The starting design was an 86-residue minibinder against a prophage protein from Gammaproteobacteria, possibly a single domain of it.

Target sequence: MRDIYHELVKATTDFKNLTDEELAKSSDVYASGAFAITSALTLIGNLALDATDAEGYADEDARRDLILVSHVLQHLPRMAQALNQSSESADHVRAKRDNNREA

Starting design: MSKIEKVIEFFKENGIKLSEEDIEILRKIEESENPVEIFDILYEILERIVEENPDIEPLDIFEGIVLLAELAWEKAERILEKRKKQ

Predicted starting complex, target first:
């Protein structure tokens, strides 16, 4: 697998130059993206289960659909994980700044 | 025909109702240069399509939704590859 997900994390870790407001926005945007991905995966799973009840669902169509789902499952969870890590990184920078100001 | 237009035609051929607004939202996936935005758009449009088609058999909508999800991650991956080369 190409390390494209690692590149997402690297591209979003230059938070040192962002204000607290910009970090909070970035954190929210990344968390929203991760939530969107996991929600889409849940929807796909529910529809896949419901589809097994379809009359006339031929074995060859089910095999094709399983291949399609396998591609989604290989990639989307890892993107969601990267987005969550980026959101947590932004939150961590903000937390360190808050601690320094209190000192 | 673009990949998003093929997905739109797939939905229409399977009897899935798509409003003009839905089609505009789908095209934003191809136009976006922000990988996070792509996934927000993906979830938004998936919810809209399912809500607007409550009587559609799950199999008829399921395959289109999976194809759309695959298109979204492929687009996001292409954007990230461009950024790596910069």
């Amino acid at each position: 697998m190409r390390d494209i997900y690692h590149e997402l994390v690297k591209a979003t870790t230059d938070f040192k130059n962002l204000t607290d407001e910009e970090l909070a926005k970035s954190s929210d945007v990344y968390a929203s993206g991760a939530f969107a991905i996991t929600s889409a995966l849940t929807l796909i799973g529910n529809l896949a289960l419901d589809a097994t009840d379809a009359e006339g669902y031929a074995d060859e169509d089910a095999r094709r659909d399983l291949i399609l789902v396998s591609h989604v499952l290989q990639h989307l969870p890892r993107m969601a994980q990267a987005l969550n890590q980026s959101s947590e990184s932004a939150d961590h920078v903000r937390a360190k700044r808050d601690n320094n100001r209190e000192a | 025909m673009s990949k998003i237009e093929k997905v739109i035609e797939f939905f229409k051929e399977n009897g899935i109702k798509l409003s003009e607004e839905d089609i505009e939202i789908l095209r934003k996936i191809e136009e976006s240069e922000n990988p996070v935005e792509i996934f927000d758009i993906l979830y938004e449009i998936l919810e809209r399509i399912v809500e607007e088609n409550p009587d559609i058999e799950p199999l008829d909508i399921f395959e289109g939704i999976v194809l759309l999800a695959e298109l979204a991650w492929e687009k996001a991956e292409r954007i990230l590859e461009k950024r790596k080369k910069q």

The binder lay against a largely helical surface. From its third helix, Phe39 packed on target Ile37, Leu76 and Met79, and Tyr43 on target Ala36 and Ser39. Its fourth helix ran from Pro58, beside target Asp50, to Lys84, beside target Glu7. All structures and outcomes here were computed predictions, not laboratory measurements. Each mutant was compared with the baseline, the best design up to that point.

## Mutant 1

With Ile61Phe and Glu63Ile installed, the design was predicted to be an inferior binder. Binder Ile61 had only grazed target Leu47, while Glu63 had formed a salt bridge with target Arg64, close to the like-charged Asp65. The mutant could not be placed reliably, so its new contacts were unknown.

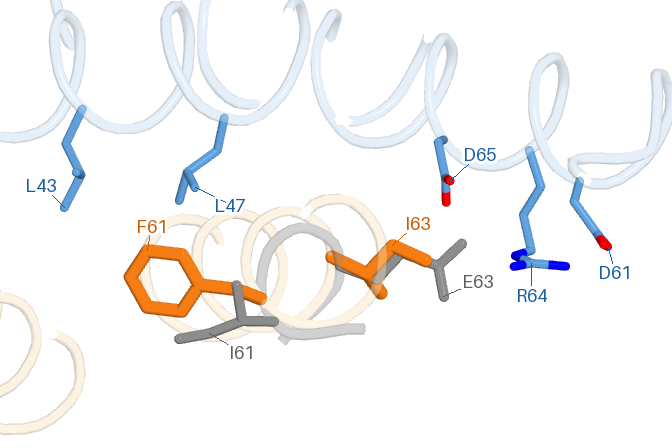
Glu63Ile and Ile61Phe overlaid on the baseline pose, with old side chains gray, new ones orange, and target residues, including Leu47, Arg64 and Asp65, blue. Each close-up shows one of several predicted models, with close polar atoms joined by dashes; the description keeps to bonds found in a majority of the models.

## Mutant 2

Glu63Tyr with Val66Tyr was flagged for a possible loss of predicted affinity. Binder Val66 had fitted against target Leu68 and Val69. No dependable pose emerged, but two aromatic rings on neighboring helical turns may have crowded this surface.

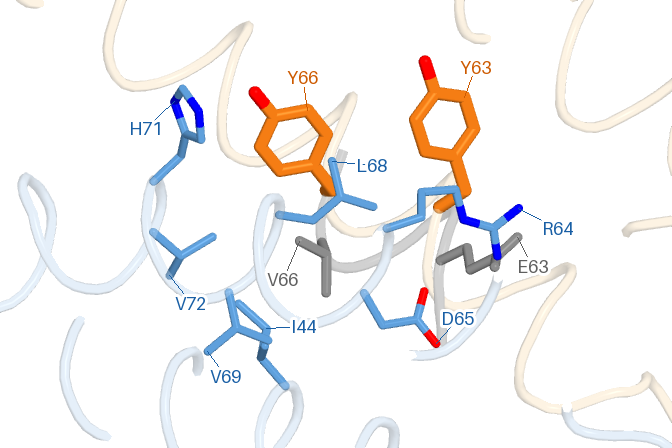
Val66Tyr and Glu63Tyr near target Arg64, Asp65, Leu68 and Val69.

## Mutant 3

Computationally, the binder carrying Phe39Gly and Phe62Tyr bound less favorably than the baseline. Binder Phe62 had packed among target Leu47, Ala48, Asp65 and Val69. Tyrosine added a hydroxyl to that mostly nonpolar site, while glycine removed the ring covering target Ile37, Leu76 and Met79. Either could have caused the uncertain docking.

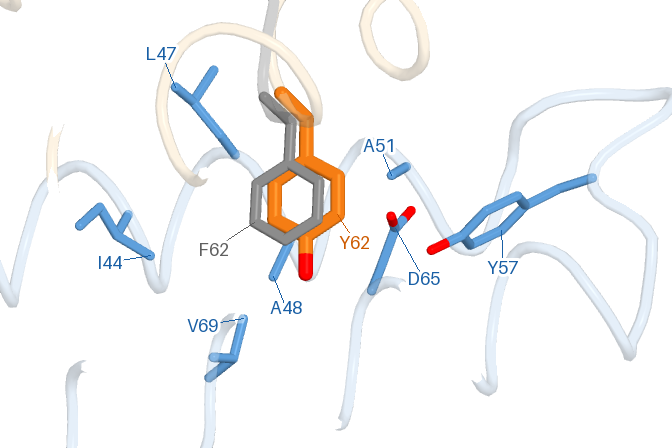
Phe62Tyr among target Ile44, Leu47, Ala48 and Val69.

## Mutant 4

As for Phe62Val with Glu81Lys, the binder ended up binding worse in the model, with no trustworthy pose. Valine was probably too short to fill the Phe62 site, although the charge reversal beside target Ile4 could also have contributed.

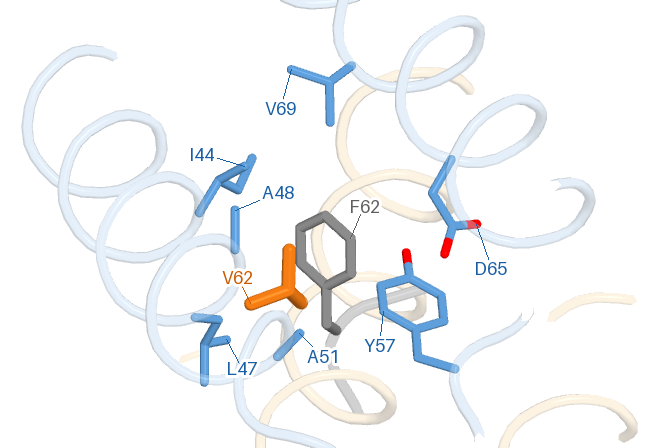
Phe62Val overlaid on the baseline pose near target Leu47, Ala48 and Val69.

## Mutant 5

Grafting Tyr43Glu and Phe62Val onto the baseline loosened its predicted grip and left its placement unresolved. Besides shrinking residue 62, the pair put a charge where a ring had covered target Ala36 and Ser39. The two losses sharing Phe62Val cast suspicion on valine without isolating it.

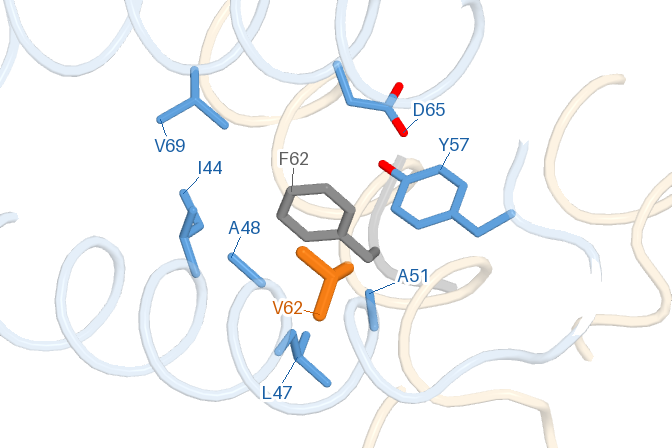
Phe62Val overlaid on the baseline pose beside target Ile44, Leu47 and Val69.

## Mutant 6

With Phe39Trp and Pro58Lys installed, the modelled binder was inferior and lacked a convincing pose. Tryptophan may have been too large for the patch around target Leu76. Lysine might have paired with target Asp50, but it displaced a proline well suited to the start of a helix.

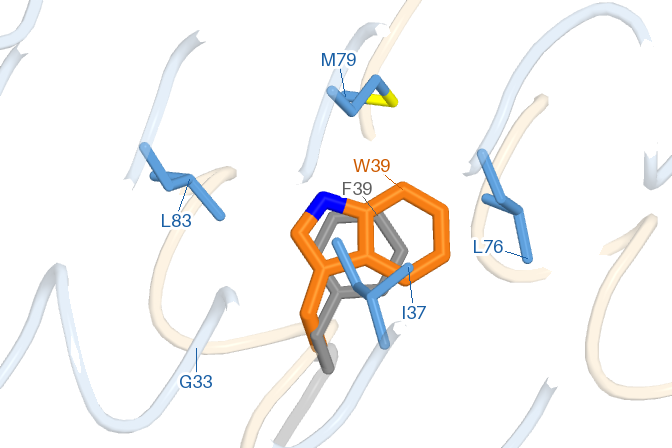
Phe39Trp facing target Ile37, Leu76 and Met79.

## Mutant 7

Glu63Asp with Ala76Gln drew a flag for a possible drop in computed affinity. Aspartate kept the charge near target Arg64 and Asp65 on a shorter arm. Glutamine added polar bulk where binder Ala76 had met target Met79. With the docking uncertain, neither effect could be confirmed.

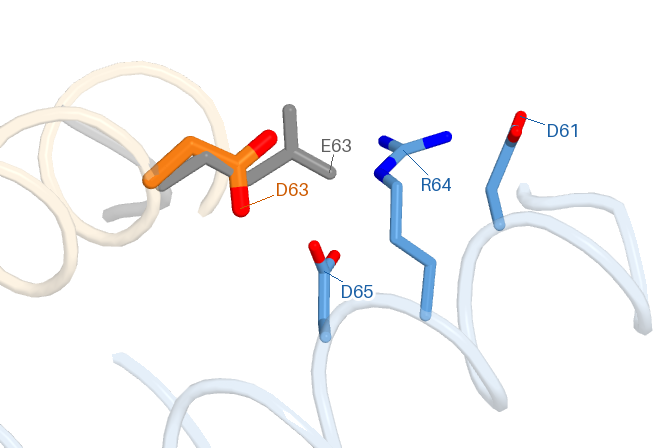
Glu63Asp overlaid on the baseline pose near target Arg64 and Asp65.

## Mutant 8

In the calculations, the binder with Phe62Leu and Ala69Phe compared unfavorably with the baseline and found no reliable position. Leucine kept residue 62 hydrophobic but gave up the flat ring. Binder Ala69 had lightly brushed target Ile44, Val72 and Leu76, in a gap perhaps too narrow for phenylalanine.

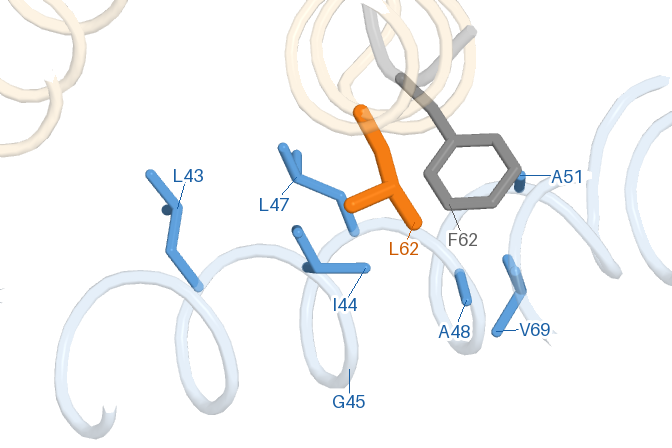
Phe62Leu overlaid on the baseline pose near target Ile44, Leu47 and Val69.

## Mutant 9

Given Leu59Lys and Trp73Asp, the binder was expected to bind better, and it became the baseline. Lys59 kept leucine's contacts with target Ala51, Ala54 and Tyr57 and added Gly56, plausibly packing through its aliphatic stem. Asp73 stayed against target His75 and Leu76 but no longer reached Met79.

Elsewhere, binder Leu80 picked up target Met79, and binder Phe62 gained target Ile44. Removing the bulky tryptophan may have let the helix settle, although neither replacement was tested alone.

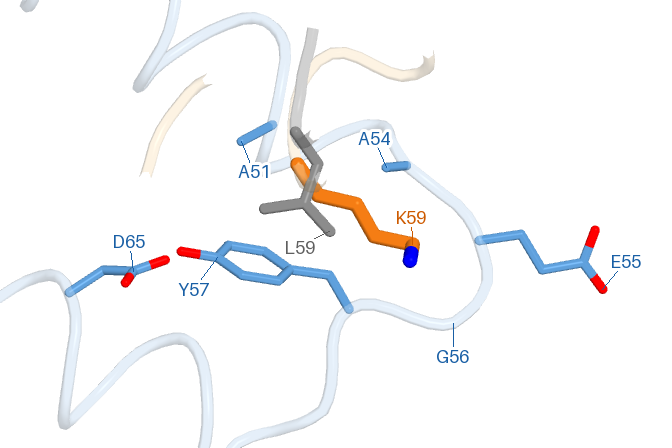
Leu59Lys beside target Ala51, Ala54, Gly56 and Tyr57.

## Mutant 10

Adding Asp40Phe and Leu67Ala to the new baseline greatly weakened its modelled hold, and no credible pose remained. Phenylalanine could not reproduce the side-chain hydrogen bonding of Asp40, which had bonded to target Ser32. Alanine offered less surface than Leu67 had presented to target Leu68.

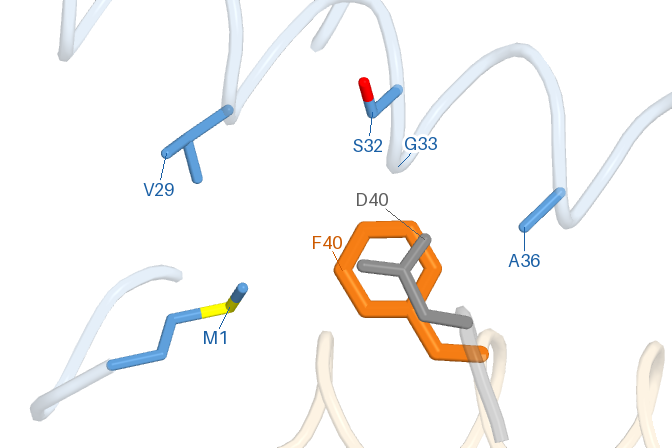
Asp40Phe near target Val29, Ser32 and Ala36.

## Mutant 11

With Leu67Glu and Glu77Tyr in place, the design was predicted to be a far inferior binder, of uncertain orientation. Glutamate put a charge beside target Leu68, and tyrosine added bulk where Glu77 had touched target Ile4 and His75. Both mutants at position 67 were consistent with a need for nonpolar cover there.

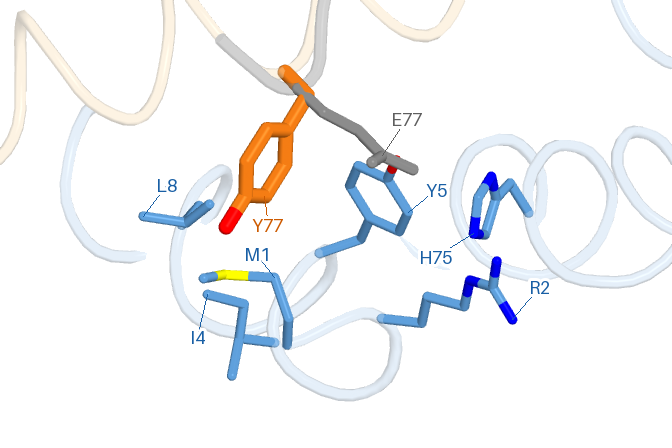
Glu77Tyr near target Ile4, Tyr5 and His75.

## Mutant 12

Leu80His was flagged for a large predicted loss of affinity. Binder Leu80 had packed on target Ile4 and Met79, and the histidine mutant could not be docked with confidence. This lone replacement implicated position 80 directly, probably because a polar ring suited those hydrophobic neighbors poorly.

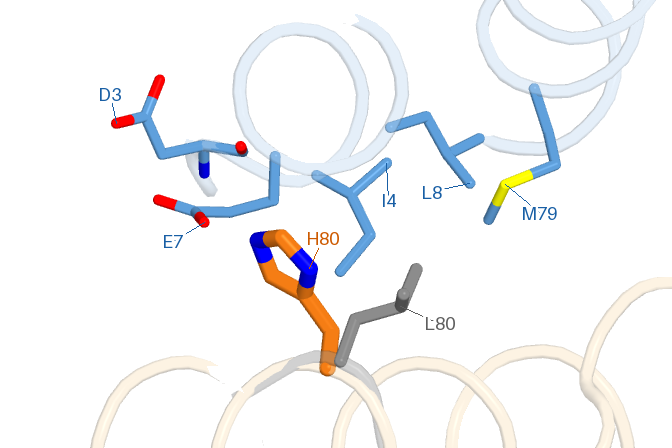
Leu80His overlaid on the baseline pose near target Ile4, Leu8 and Met79.

## Mutant 13

Computationally, the binder carrying Asp40Glu and Lys84Glu bound far more favorably, and it replaced the baseline. Glu40 preserved the hydrogen bond to target Ser32. Glu84 formed a new salt bridge with target Arg2 while still touching the like-charged Glu7. Binder Pro58 also gained target Ala51, and binder Val36 lost target Tyr30. The bridge was a plausible contributor, but the longer reach of Glu40 may have mattered too.

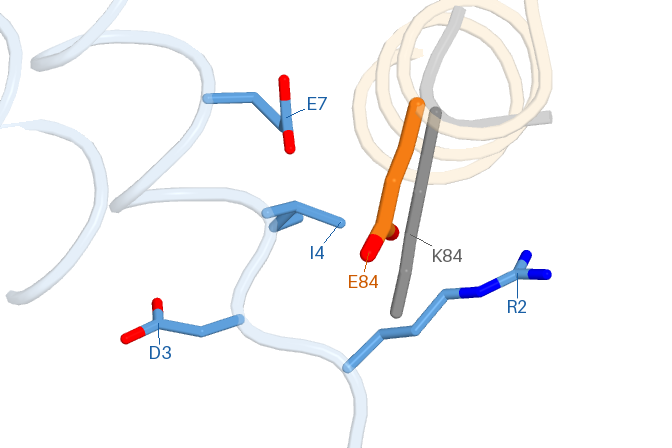
Lys84Glu near target Arg2, Ile4 and Glu7.

## Mutant 14

As for Pro58Ile with Phe62Trp, the binder ended up with much poorer computed binding and no secure pose. Pro58 had rested on target Asp50 and Ala51. Tryptophan may have overfilled the site formed by target Ile44, Leu47, Ala48, Asp65 and Val69, where smaller and more polar residues had also accompanied losses.

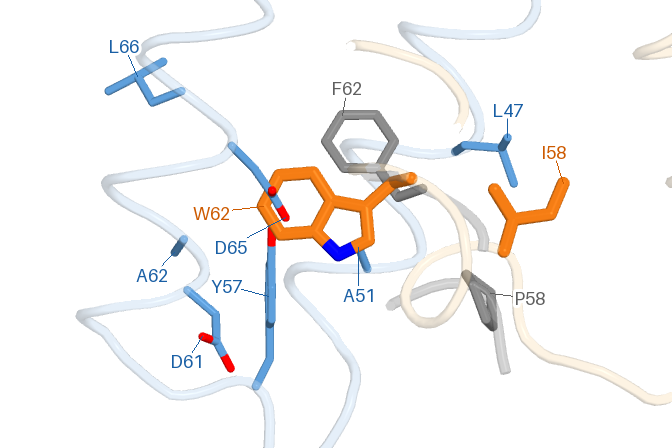
Phe62Trp and Pro58Ile overlaid on the baseline pose near target Leu47, Ala51, Tyr57 and Asp65.

## Mutant 15

Grafting Glu63Pro onto the baseline improved its predicted grip, and the replacement was kept. Glu63 had touched target Leu68 and bridged to Arg64, but lay near the negative Asp65. Pro63 packed on target Arg64 and Asp65, and binder Glu81 regained contact with target Ile4.

The salt bridge was therefore dispensable in the model. Relief of repulsion may have helped, but uncharged isoleucine and tyrosine had appeared in weaker pairs. Proline's compact shape may also have counted, despite its tendency to strain helices.

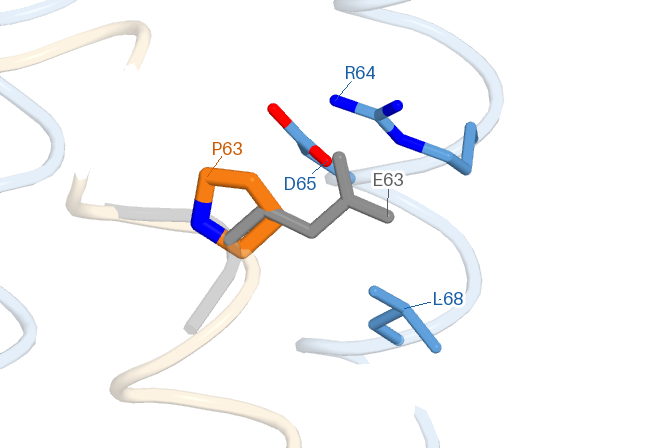
Glu63Pro beside target Arg64, Asp65 and Leu68.

## Mutant 16

With Tyr43Leu and Pro63Ile installed, the modelled binder proved far inferior. Leu43 retained target Ala36 and Ser39 but lost Ala40. Ile63 retained target Asp65 but lost Arg64, and binder Ile65 shifted from target Leu47 to Ile44. Packing thinned at both replaced positions, though these modest changes did not fully explain so large a decline.

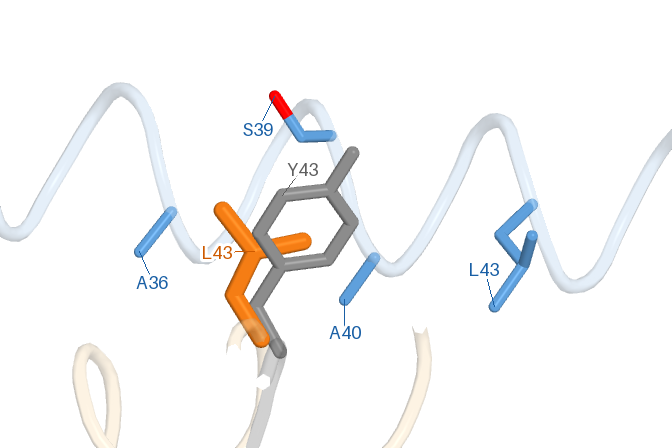
Tyr43Leu against target Ala36, Ser39 and Ala40.

## Final design and target preferences

Mutant 15 was the best design overall, carrying Asp40Glu, Leu59Lys, Glu63Pro, Trp73Asp and Lys84Glu. Its interface was modelled with confidence, and it was predicted to bind far better than the start.

Final design: MSKIEKVIEFFKENGIKLSEEDIEILRKIEESENPVEIFEILYEILERIVEENPDIEPKDIFPGIVLLAELADEKAERILEKREKQ

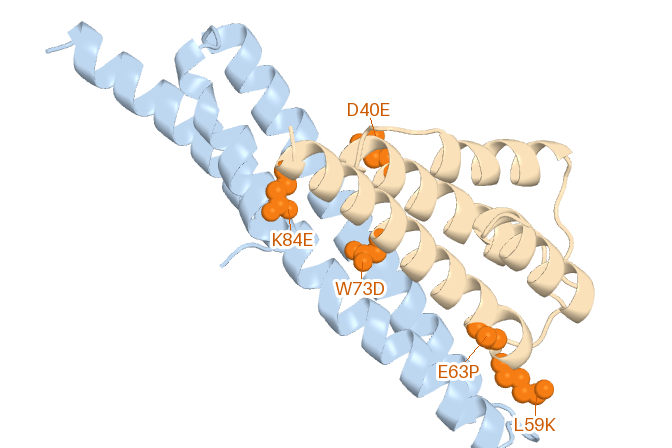
The final complex, with the target pale blue, the binder pale orange and the replaced side chains as orange spheres.

The predictions favored a closely fitted hydrophobic core. Binder Phe62 lay among target Ile44, Leu47 and Val69, Phe39 on Ile37, Leu76 and Met79, and Tyr43 over Ala36, Ser39 and Ala40. Binder Val66 and Leu67 covered target Leu68, and Leu80 covered Ile4, Leu8 and Met79. Single replacements directly supported only leucine over histidine at 80 and proline over glutamate at 63. The other preferences were inferred from pairs and contacts.

Around that core, the models favored polar side chains: binder Glu40 hydrogen-bonded to target Ser32, Glu77 hydrogen-bonded to Tyr5 and His75, Lys59 lay along the Ala54 to Tyr57 loop, and the small Asp73 sat beside His75. Glu84 was also retained, although its bridge to target Arg2 was absent from the final model. The predictions argued against resizing the rings at binder positions 39, 43 and 62, adding bulk at 66, 69 or 76, replacing Pro58, and putting polar groups at 67 or 80.